Sequence changes in a minibinder against ribosomal RNA small subunit methyltransferase H

An arginine on a β-strand marks the binding site on ribosomal RNA small subunit methyltransferase H from Desulfosudis oleivorans, the target of this 65-residue minibinder. All structures and binding effects described here are inferred by computation, not observed.

Target sequence: MSFRHTSVMPDQAVALLNCEKGKIVADCTLGGGGHAVRIAEQILPEGLLIGIDKDPAALAHAKQALSVFGERVLYVRGNFADFSEILSSLDIPAVDGVLLDLGLSFYQIDGSGRGFSFRKDEPLDMRMDPDQSLTAADLVNQSAEADLVRIFREFGEERYASRIARRIVEARRSAPVTTSGQLARIVTDAYPAKERHTAKIDPATRVFMALRIAVNTELENLERFLDTVIDRIKPGGRICVLSFHSLEDRMVKRRMKLWEKACVCPPGLPVCSCSKQRECRIVTRKALVPTAEEVQANPMARSVRLRAAEKV

Starting binder: MRFRRLRRLLRLARRLRRSNRRRRVRNVRLRFRRDGDDYVFTLDWEVRDRNGNLSSRRIEIIAPR

Here is the predicted structure of the unmutated complex.
């Protein structure tokens, strides 16, 4: 098992956090600690780094990588959607910076054995938190065909969702679909033969993303995080989010626009009658994207969007 | 075991049990264990949505001995 620290856009993400000696920064998706080490170098020892991850393997690796910083790094196993409760458990009312990186760690993709990728033939698991009961195999083997179609359309934007769901249901009648390689073959075979070679992405990519989102309730967690995080950021503080697909990016973009608005009254009213207050200034007018060199070195980065806002 | 961290978790557990905003918060439990060179403080609770569906939440604070 090999654990590698491959953070996407690490310089840009850390720069947008405005790290300074003495600041308190939360890395809400600690992973292997790649961003966290860079943040720690800028804010510690005077500041405080809060590292959050629901995967205990990621926390174990990050603890080794960050051990030189001692007790100025706080480690929390938890869901970033519970950010407000996590800060309360640490008796920290607000922070100067929040980083949320919605990507899978390289370990989860390549080293976890949990079937996040179809590059290796692994058990269909896809749990980010291994203590969770629901796995990708459970979804694939136990969901009704209509529910599989919905998952693949809504979370994967998969145009062949019905064909794929039907073939999965047919295959599981003979024996359960239990491995990532088995699923990837079913998905690829559901594509029309003429389209298998012209697809811009591997046929299985959207289905695997959809199952991951469903298993981990990723979009619900992001919505809960966005609902509460802004109240936990100090004036002048920064929130920085790395999104890895359009569904995530759309949610972040829309929420940052809402935070920036001073008014939500219907257009044309002569006097504002709502109670909305401007909560943020958007720092990234357009989302930042990885360089071509970064995408070539890490194809997973292709869809990454980096957005930041500053609390007013 | 760091007593400051235990006190902080006890305060959060009390808040979860008493919060009017958390009328649907149930089964708040605080646990502690040793795990190698660390103390691990675990706070569990359940949240019920308007449809009666339960979801379990957990926070673990990992502190060096």
């Amino acid at each position: 098992m090999s654990f590698r620290h491959t953070s996407v856009m690490p310089d840009q993400a850390v720069a947008l956090l405005n790290c300074e000696k003495g600041k308190i920064v939360a890395d809400c998706t600690l992973g292997g600690g790649g961003h966290a080490v860079r943040i720690a170098e800028q804010i510690l020892p005077e500041g405080l780094l809060i590292g959050i991850d629901k995967d205990p393997a990621a926390l174990a690796h990050a603890k080794q990588a960050l051990s030189v910083f001692g007790e100025r790094v706080l480690y929390v196993r938890g869901n970033f959607a519970d950010f407000s409760e996590i800060l309360s458990s640490l008796d920290i009312p607000a922070v100067d910076g929040v980083l949320l990186d919605l990507g899978l760690s390289f370990y989860q993709i390549d080293g976890s054995g949990r079937g996040f990728s179809f590059r290796k033939d692994e058990p269909l698991d896809m749990r980010m938190d291994p203590d969770q009961s629901l796995t990708a195999a459970d979804l694939v083997n136990q969901s009704a065909e209509a529910d599989l179609v919905r998952i693949f359309r809504e979370f994967g934007e998969e145009r062949y969702a019905s064909r794929i769901a039907r073939r999965i249901v047919e295959a599981r009648r003979s024996a359960p679909v239990t491995t990532s390689g088995q699923l990837a073959r079913i998905v690829t075979d559901a594509y029309p033969a003429k389209e298998r070679h012209t697809a811009k992405i591997d046929p299985a990519t959207r289905v695997f993303m959809a199952l991951r989102i469903a298993v981990n309730t990723e979009l619900e967690n992001l919505e809960r995080f966005l609902d509460t995080v802004i109240d936990r950021i100090k004036p002048g503080g920064r929130i920085c989010v790395l999104s890895f697909h359009s569904l995530e990016d759309r949610m972040v973009k829309r929420r940052m626009k809402l935070w920036e608005k001073a008014c939500v009254c219907p257009p044309g009213l002569p006097v504002c009658s709502c109670s909305k207050q401007r909560e943020c200034r958007i720092v990234t007018r357009k989302a930042l994207v990885p360089t071509a060199e970064e995408v070539q070195a890490n194809p997973m980065a292709r869809s990454v969007r980096l957005r930041a806002a500053e609390k007013v | 075991m760091r007593f400051r961290r235990l006190r902080r978790l006890l305060r959060l557990a009390r808040r979860l049990r008493r919060s009017n905003r958390r009328r649907r918060v149930r089964n708040v439990r605080l646990r502690f264990r040793r795990d190698g060179d660390d103390y691990v403080f675990t706070l569990d609770w359940e949240v019920r949505d308007r449809n009666g569906n339960l979801s379990s939440r957990r926070i673990e604070i990992i502190a060096p001995r």

The binder's first helix lies against target residues Ser88 to Asp91, and its third strand pairs with target Tyr75 and Arg77. Every swap is made in the binder, on the best design so far, called the incumbent.

1. Given L12F+L54F, the binder is predicted to bind better. On the helix, Leu12 rests against target Ser88 and Ser89, and the larger Phe12 also reaches Glu85. Position 54, on the third strand, makes no lasting target contact with either side chain. The wider coverage by Phe12 is the probable cause, although neither swap is tried alone. Both are carried forward.

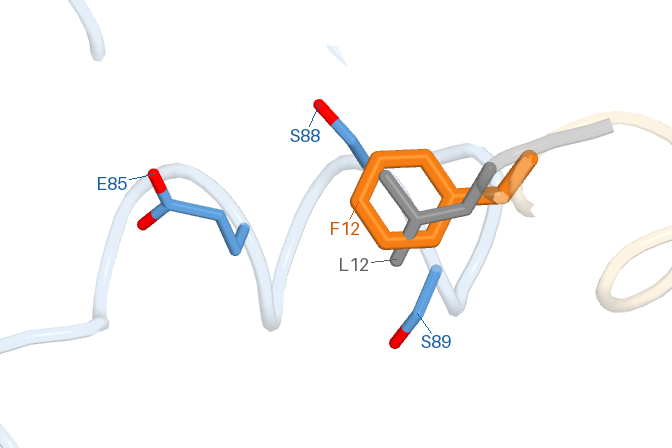
L12F beside target Glu85, Ser88 and Ser89, with the old side chain gray, the new one orange and target residues blue. These views use one predicted model apiece and draw its polar contacts as dashes; only those that persist from model to model count as bonds in the text.

2. Once L9M+R57I+R58K is made, the binder is predicted to grip about as tightly as the incumbent. Ile57 packs against target Asp82 and Glu85, giving up a salt bridge to Asp82 but also escaping the like charge of target Arg224, effects that may cancel. Position 58 stays peripheral, while binder residues 9 and 61 slacken against target Ser89. The incumbent stands.

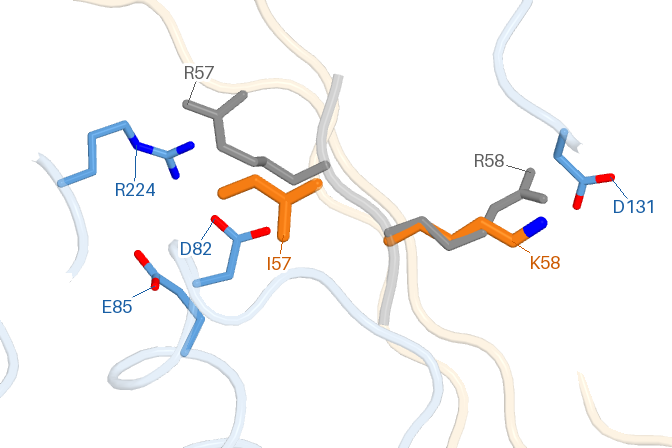
R57I and R58K with target Asp82, Glu85, Asp131 and Arg224.

3. With R57N+E60W, predicted binding goes far down. In the incumbent, Glu60 sits on the pairing strand and meets target Arg77 through a backbone hydrogen bond, packing and a salt bridge. Tryptophan cannot supply that charge, nor can Asn57 bridge to target Asp82. The variant cannot be placed reliably, so its new contacts are unknown.

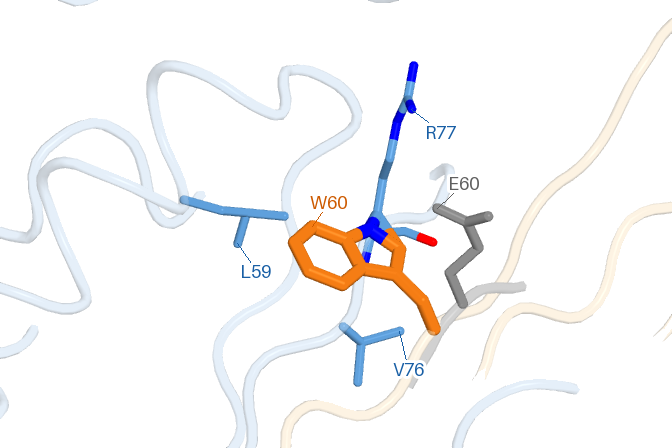
E60W with target Leu59, Val76 and Arg77.

4. The expected consequence of R8Y+W45Y is preserved binding. On the helix, Tyr8 keeps the contact with target Asp91 and adds Leu90. On the second strand, the smaller Tyr45 only grazes target Glu85, where tryptophan packs. A small gain may offset a small loss, and neither swap is kept.

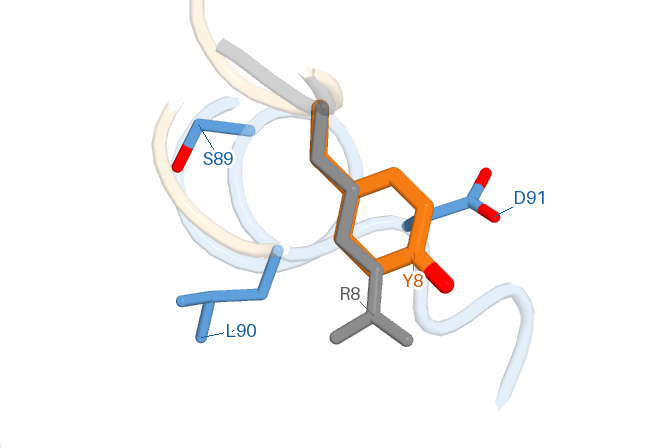
R8Y with target Ser89, Leu90 and Asp91.

5. The modelled interaction of the F12L+W45Y+E60Q variant loses much strength against the incumbent. Leu12 no longer reaches target Glu85, although Tyr45 does. Neutral Gln60 keeps the backbone bond and packing with target Arg77 but forfeits the salt bridge. Since W45Y is tolerated in trial 4, positions 12 and 60 are the likelier causes.

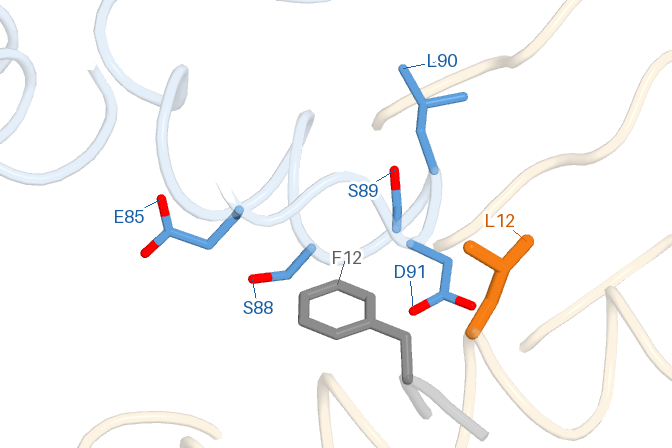
F12L with target Glu85, Ser88, Ser89, Leu90 and Asp91.

6. For F12Y+R15F+I62T, the prediction is that binding is sharply down. Tyr12 loses target Glu85, and Phe15 cannot replace the hydrogen bond from Arg15 to the backbone of target Ser88. Binder Leu9 and Ile61 both leave target Ser89, though Ile61 gains Val76. Thr62 keeps the backbone bond to target Tyr75, so the damage seems to lie mainly along the helix.

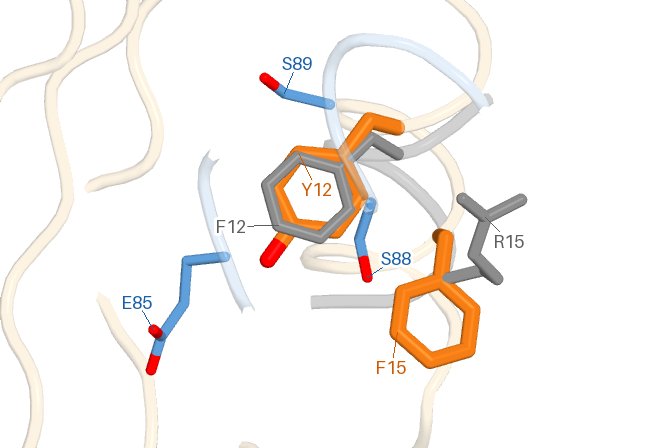
F12Y and R15F with target Glu85, Ser88 and Ser89.

7. Given L9M+D38E+I61M, the binder is predicted to bind worse. Glu38, on the second strand, retains the salt bridge that aspartate makes with target Lys63. Met9 merely brushes target Ser89, and Met61 keeps Leu90 but loses Ser89. Looser packing around that serine may contribute, but a similar loss is tolerated in trial 2, so the contacts leave the drop partly unexplained.

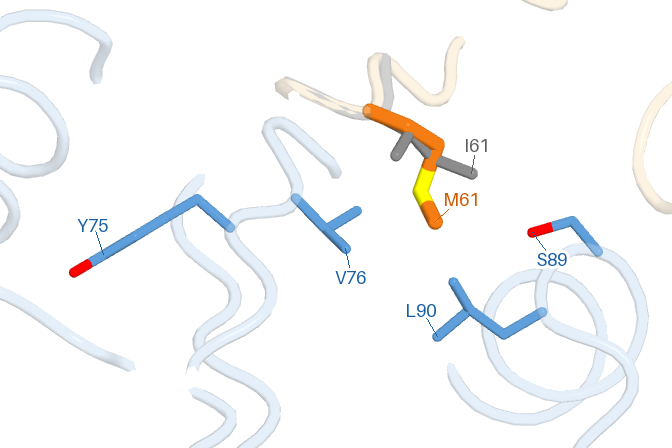
I61M with target Tyr75, Val76, Ser89 and Leu90.

8. Once L9Q+W45Y is made, the binder is expected to grip more loosely than the incumbent. Gln9 trades leucine's packing on target Ser89 for a hydrogen bond to its backbone, and Tyr45 hardly meets target Glu85. Binder Ile61 shifts from Ser89 to Val76, and Ile62 gains packing with target Tyr75. The new bond may not repay the cost of taking a polar group out of water.

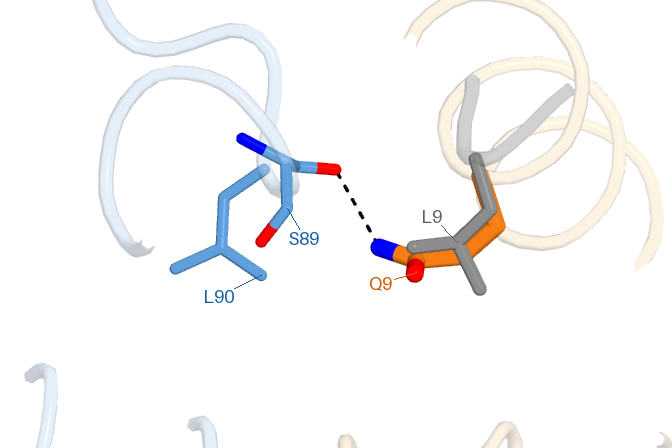
L9Q with target Ser89 and Leu90.

9. With F12Y+I62K, computed binding falls steeply. One swap adds a hydroxyl to the ring that covers target Glu85, Ser88 and Ser89, and the other puts a charge on the strand beside target Tyr75. No dependable bound structure emerges to explain the loss. F12Y also features in trial 6, which casts suspicion on it without isolating it.

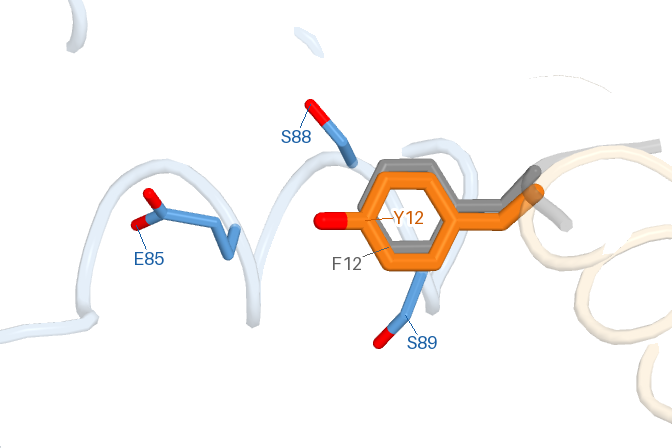
F12Y with target Glu85, Ser88 and Ser89.

10. The predicted consequence of R15L+E60K+I61V is greatly weakened binding. Lys60 keeps the backbone pairing but sets a positive charge beside target Arg77, presumably turning attraction into repulsion. Leu15 loses the hydrogen bond to target Ser88, and the shorter Val61 holds target Leu90 but not Ser89. Any of the three may contribute.

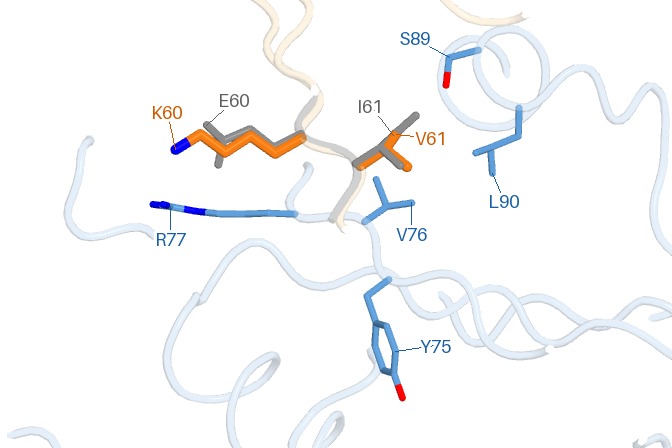
E60K and I61V with target Tyr75, Val76, Arg77, Ser89 and Leu90.

11. The modelled interaction of the R5Y+L9M+I61L variant gains strength over the incumbent. Arg5, early in the helix, scarcely reaches target Leu74 and Leu90, whereas Tyr5 packs against both, as suits a ring on a nonpolar patch. Met9 packs against target Ser89 and adds a backbone hydrogen bond to it, while Leu61 keeps only Leu90. Binder Arg8 gains packing and a hydrogen bond with target Leu90, although binder Arg4 nears the like charge of target Arg72. Met9 makes no such bond in trials 2 and 7, so the helix may be reseated by the combination. All three swaps are carried forward.

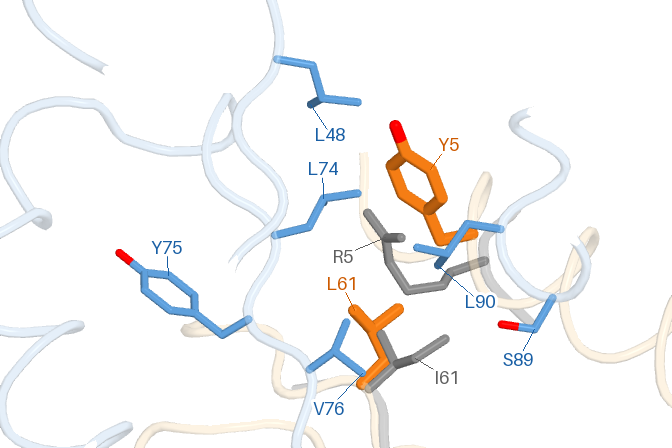
I61L and R5Y with target Leu48, Leu74, Tyr75, Val76, Ser89 and Leu90.

12. For R57Q+E60D, predicted binding is far down. Asp60 keeps its charge but, being shorter, here misses the salt bridge to target Arg77, and Gln57 loses the bridge to target Asp82. Binder Arg58 also comes close to the like-charged Arg77, and Phe12 slips off target Glu85. Losing both bridges together is a plausible cause.

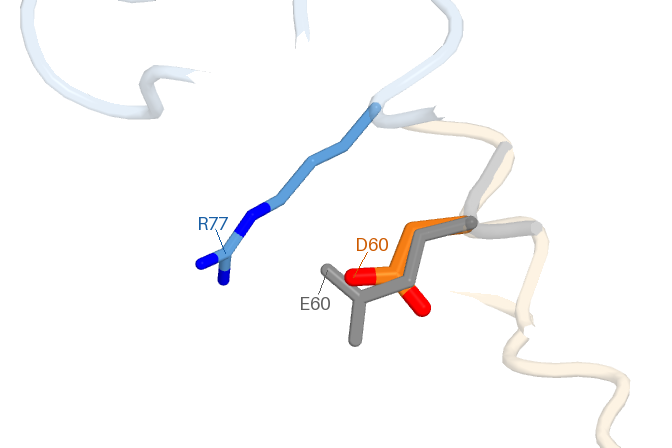
E60D with target Arg77.

13. Given R58N+E60D+I62Y, the binder is expected to bind worse. This time Asp60 does bridge to target Arg77, and Asn58 is as peripheral as the arginine it replaces. Tyr62 retains the backbone bond to target Tyr75 and adds packing with Leu59, Lys63 and Tyr75. These contacts do not account for the decline.

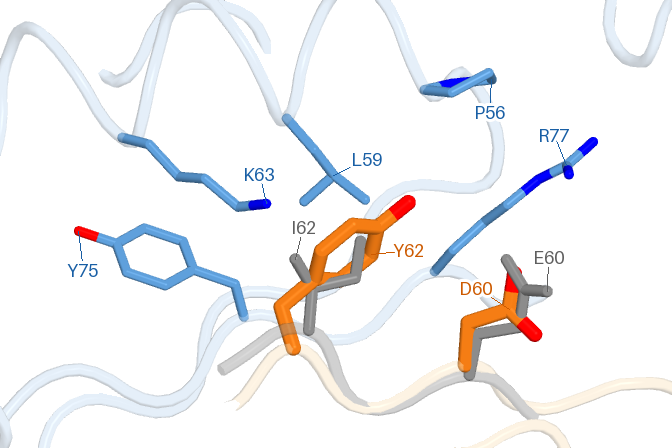
I62Y and E60D with target Pro56, Leu59, Lys63, Tyr75 and Arg77.

14. Once Y5M+R11N+D38W is made, the binder is predicted to grip more loosely than the incumbent. Met5 only skims target Leu74 and Leu90, and binder Met9 loses its hold on target Ser89, consistent with Tyr5 helping to seat the helix. Asn11 drops the salt bridge to target Asp91. Trp38 exchanges the bridge to target Lys63 for packing against Lys63 and Tyr75. These losses cannot be weighed separately.

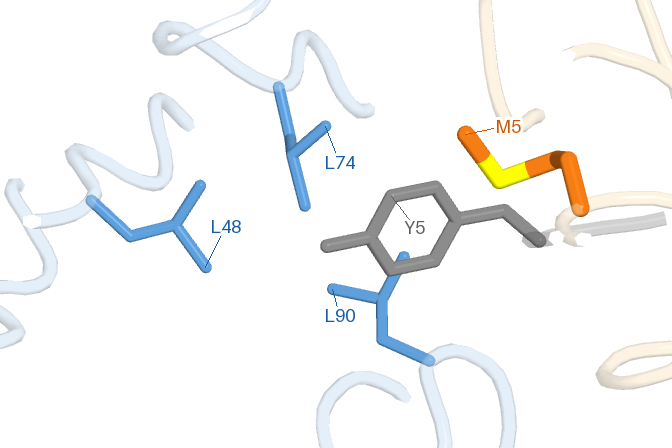
Y5M with target Leu48, Leu74 and Leu90.

The best design overall comes from trial 11 and carries R5Y+L9M+L12F+L54F+I61L. It is predicted to bind far better than the starting binder, with a confidently modelled interface.

Final binder: MRFRYLRRMLRFARRLRRSNRRRRVRNVRLRFRRDGDDYVFTLDWEVRDRNGNFSSRRIELIAPR

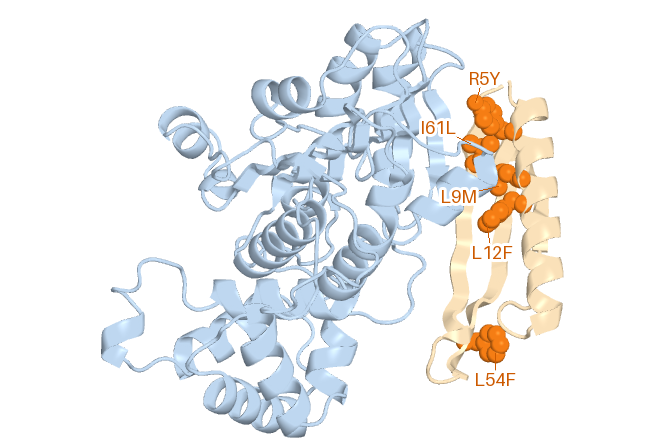
The final complex, with the target pale blue, the binder pale orange and the side chains that differ from the start as orange spheres.

Against this target, the predictions favor a closely packed helix beside a paired strand. On the binder's helix they favor Tyr5 over target Leu74 and Leu90, a nonpolar residue 9 against Ser89, and Phe12 across Glu85, Ser88 and Ser89. Binder Arg11 and Arg15 add polar links to target Asp91 and Ser88. On the strand they favor Glu60 opposite target Arg77, aliphatic residues at 59 and 61 against Ile86 and Leu90, and Ile62 paired with Tyr75. An acid at binder position 38 complements target Lys63, while positions 8, 45, 57 and 58 appear more tolerant.

The predictions disfavor replacing Glu60, since every variant that does so fares worse, even with aspartate. Leucine or tyrosine at 12, glutamine at 9 and nonpolar residues at 15 also look best avoided, with the caveat that each is tried only alongside other swaps.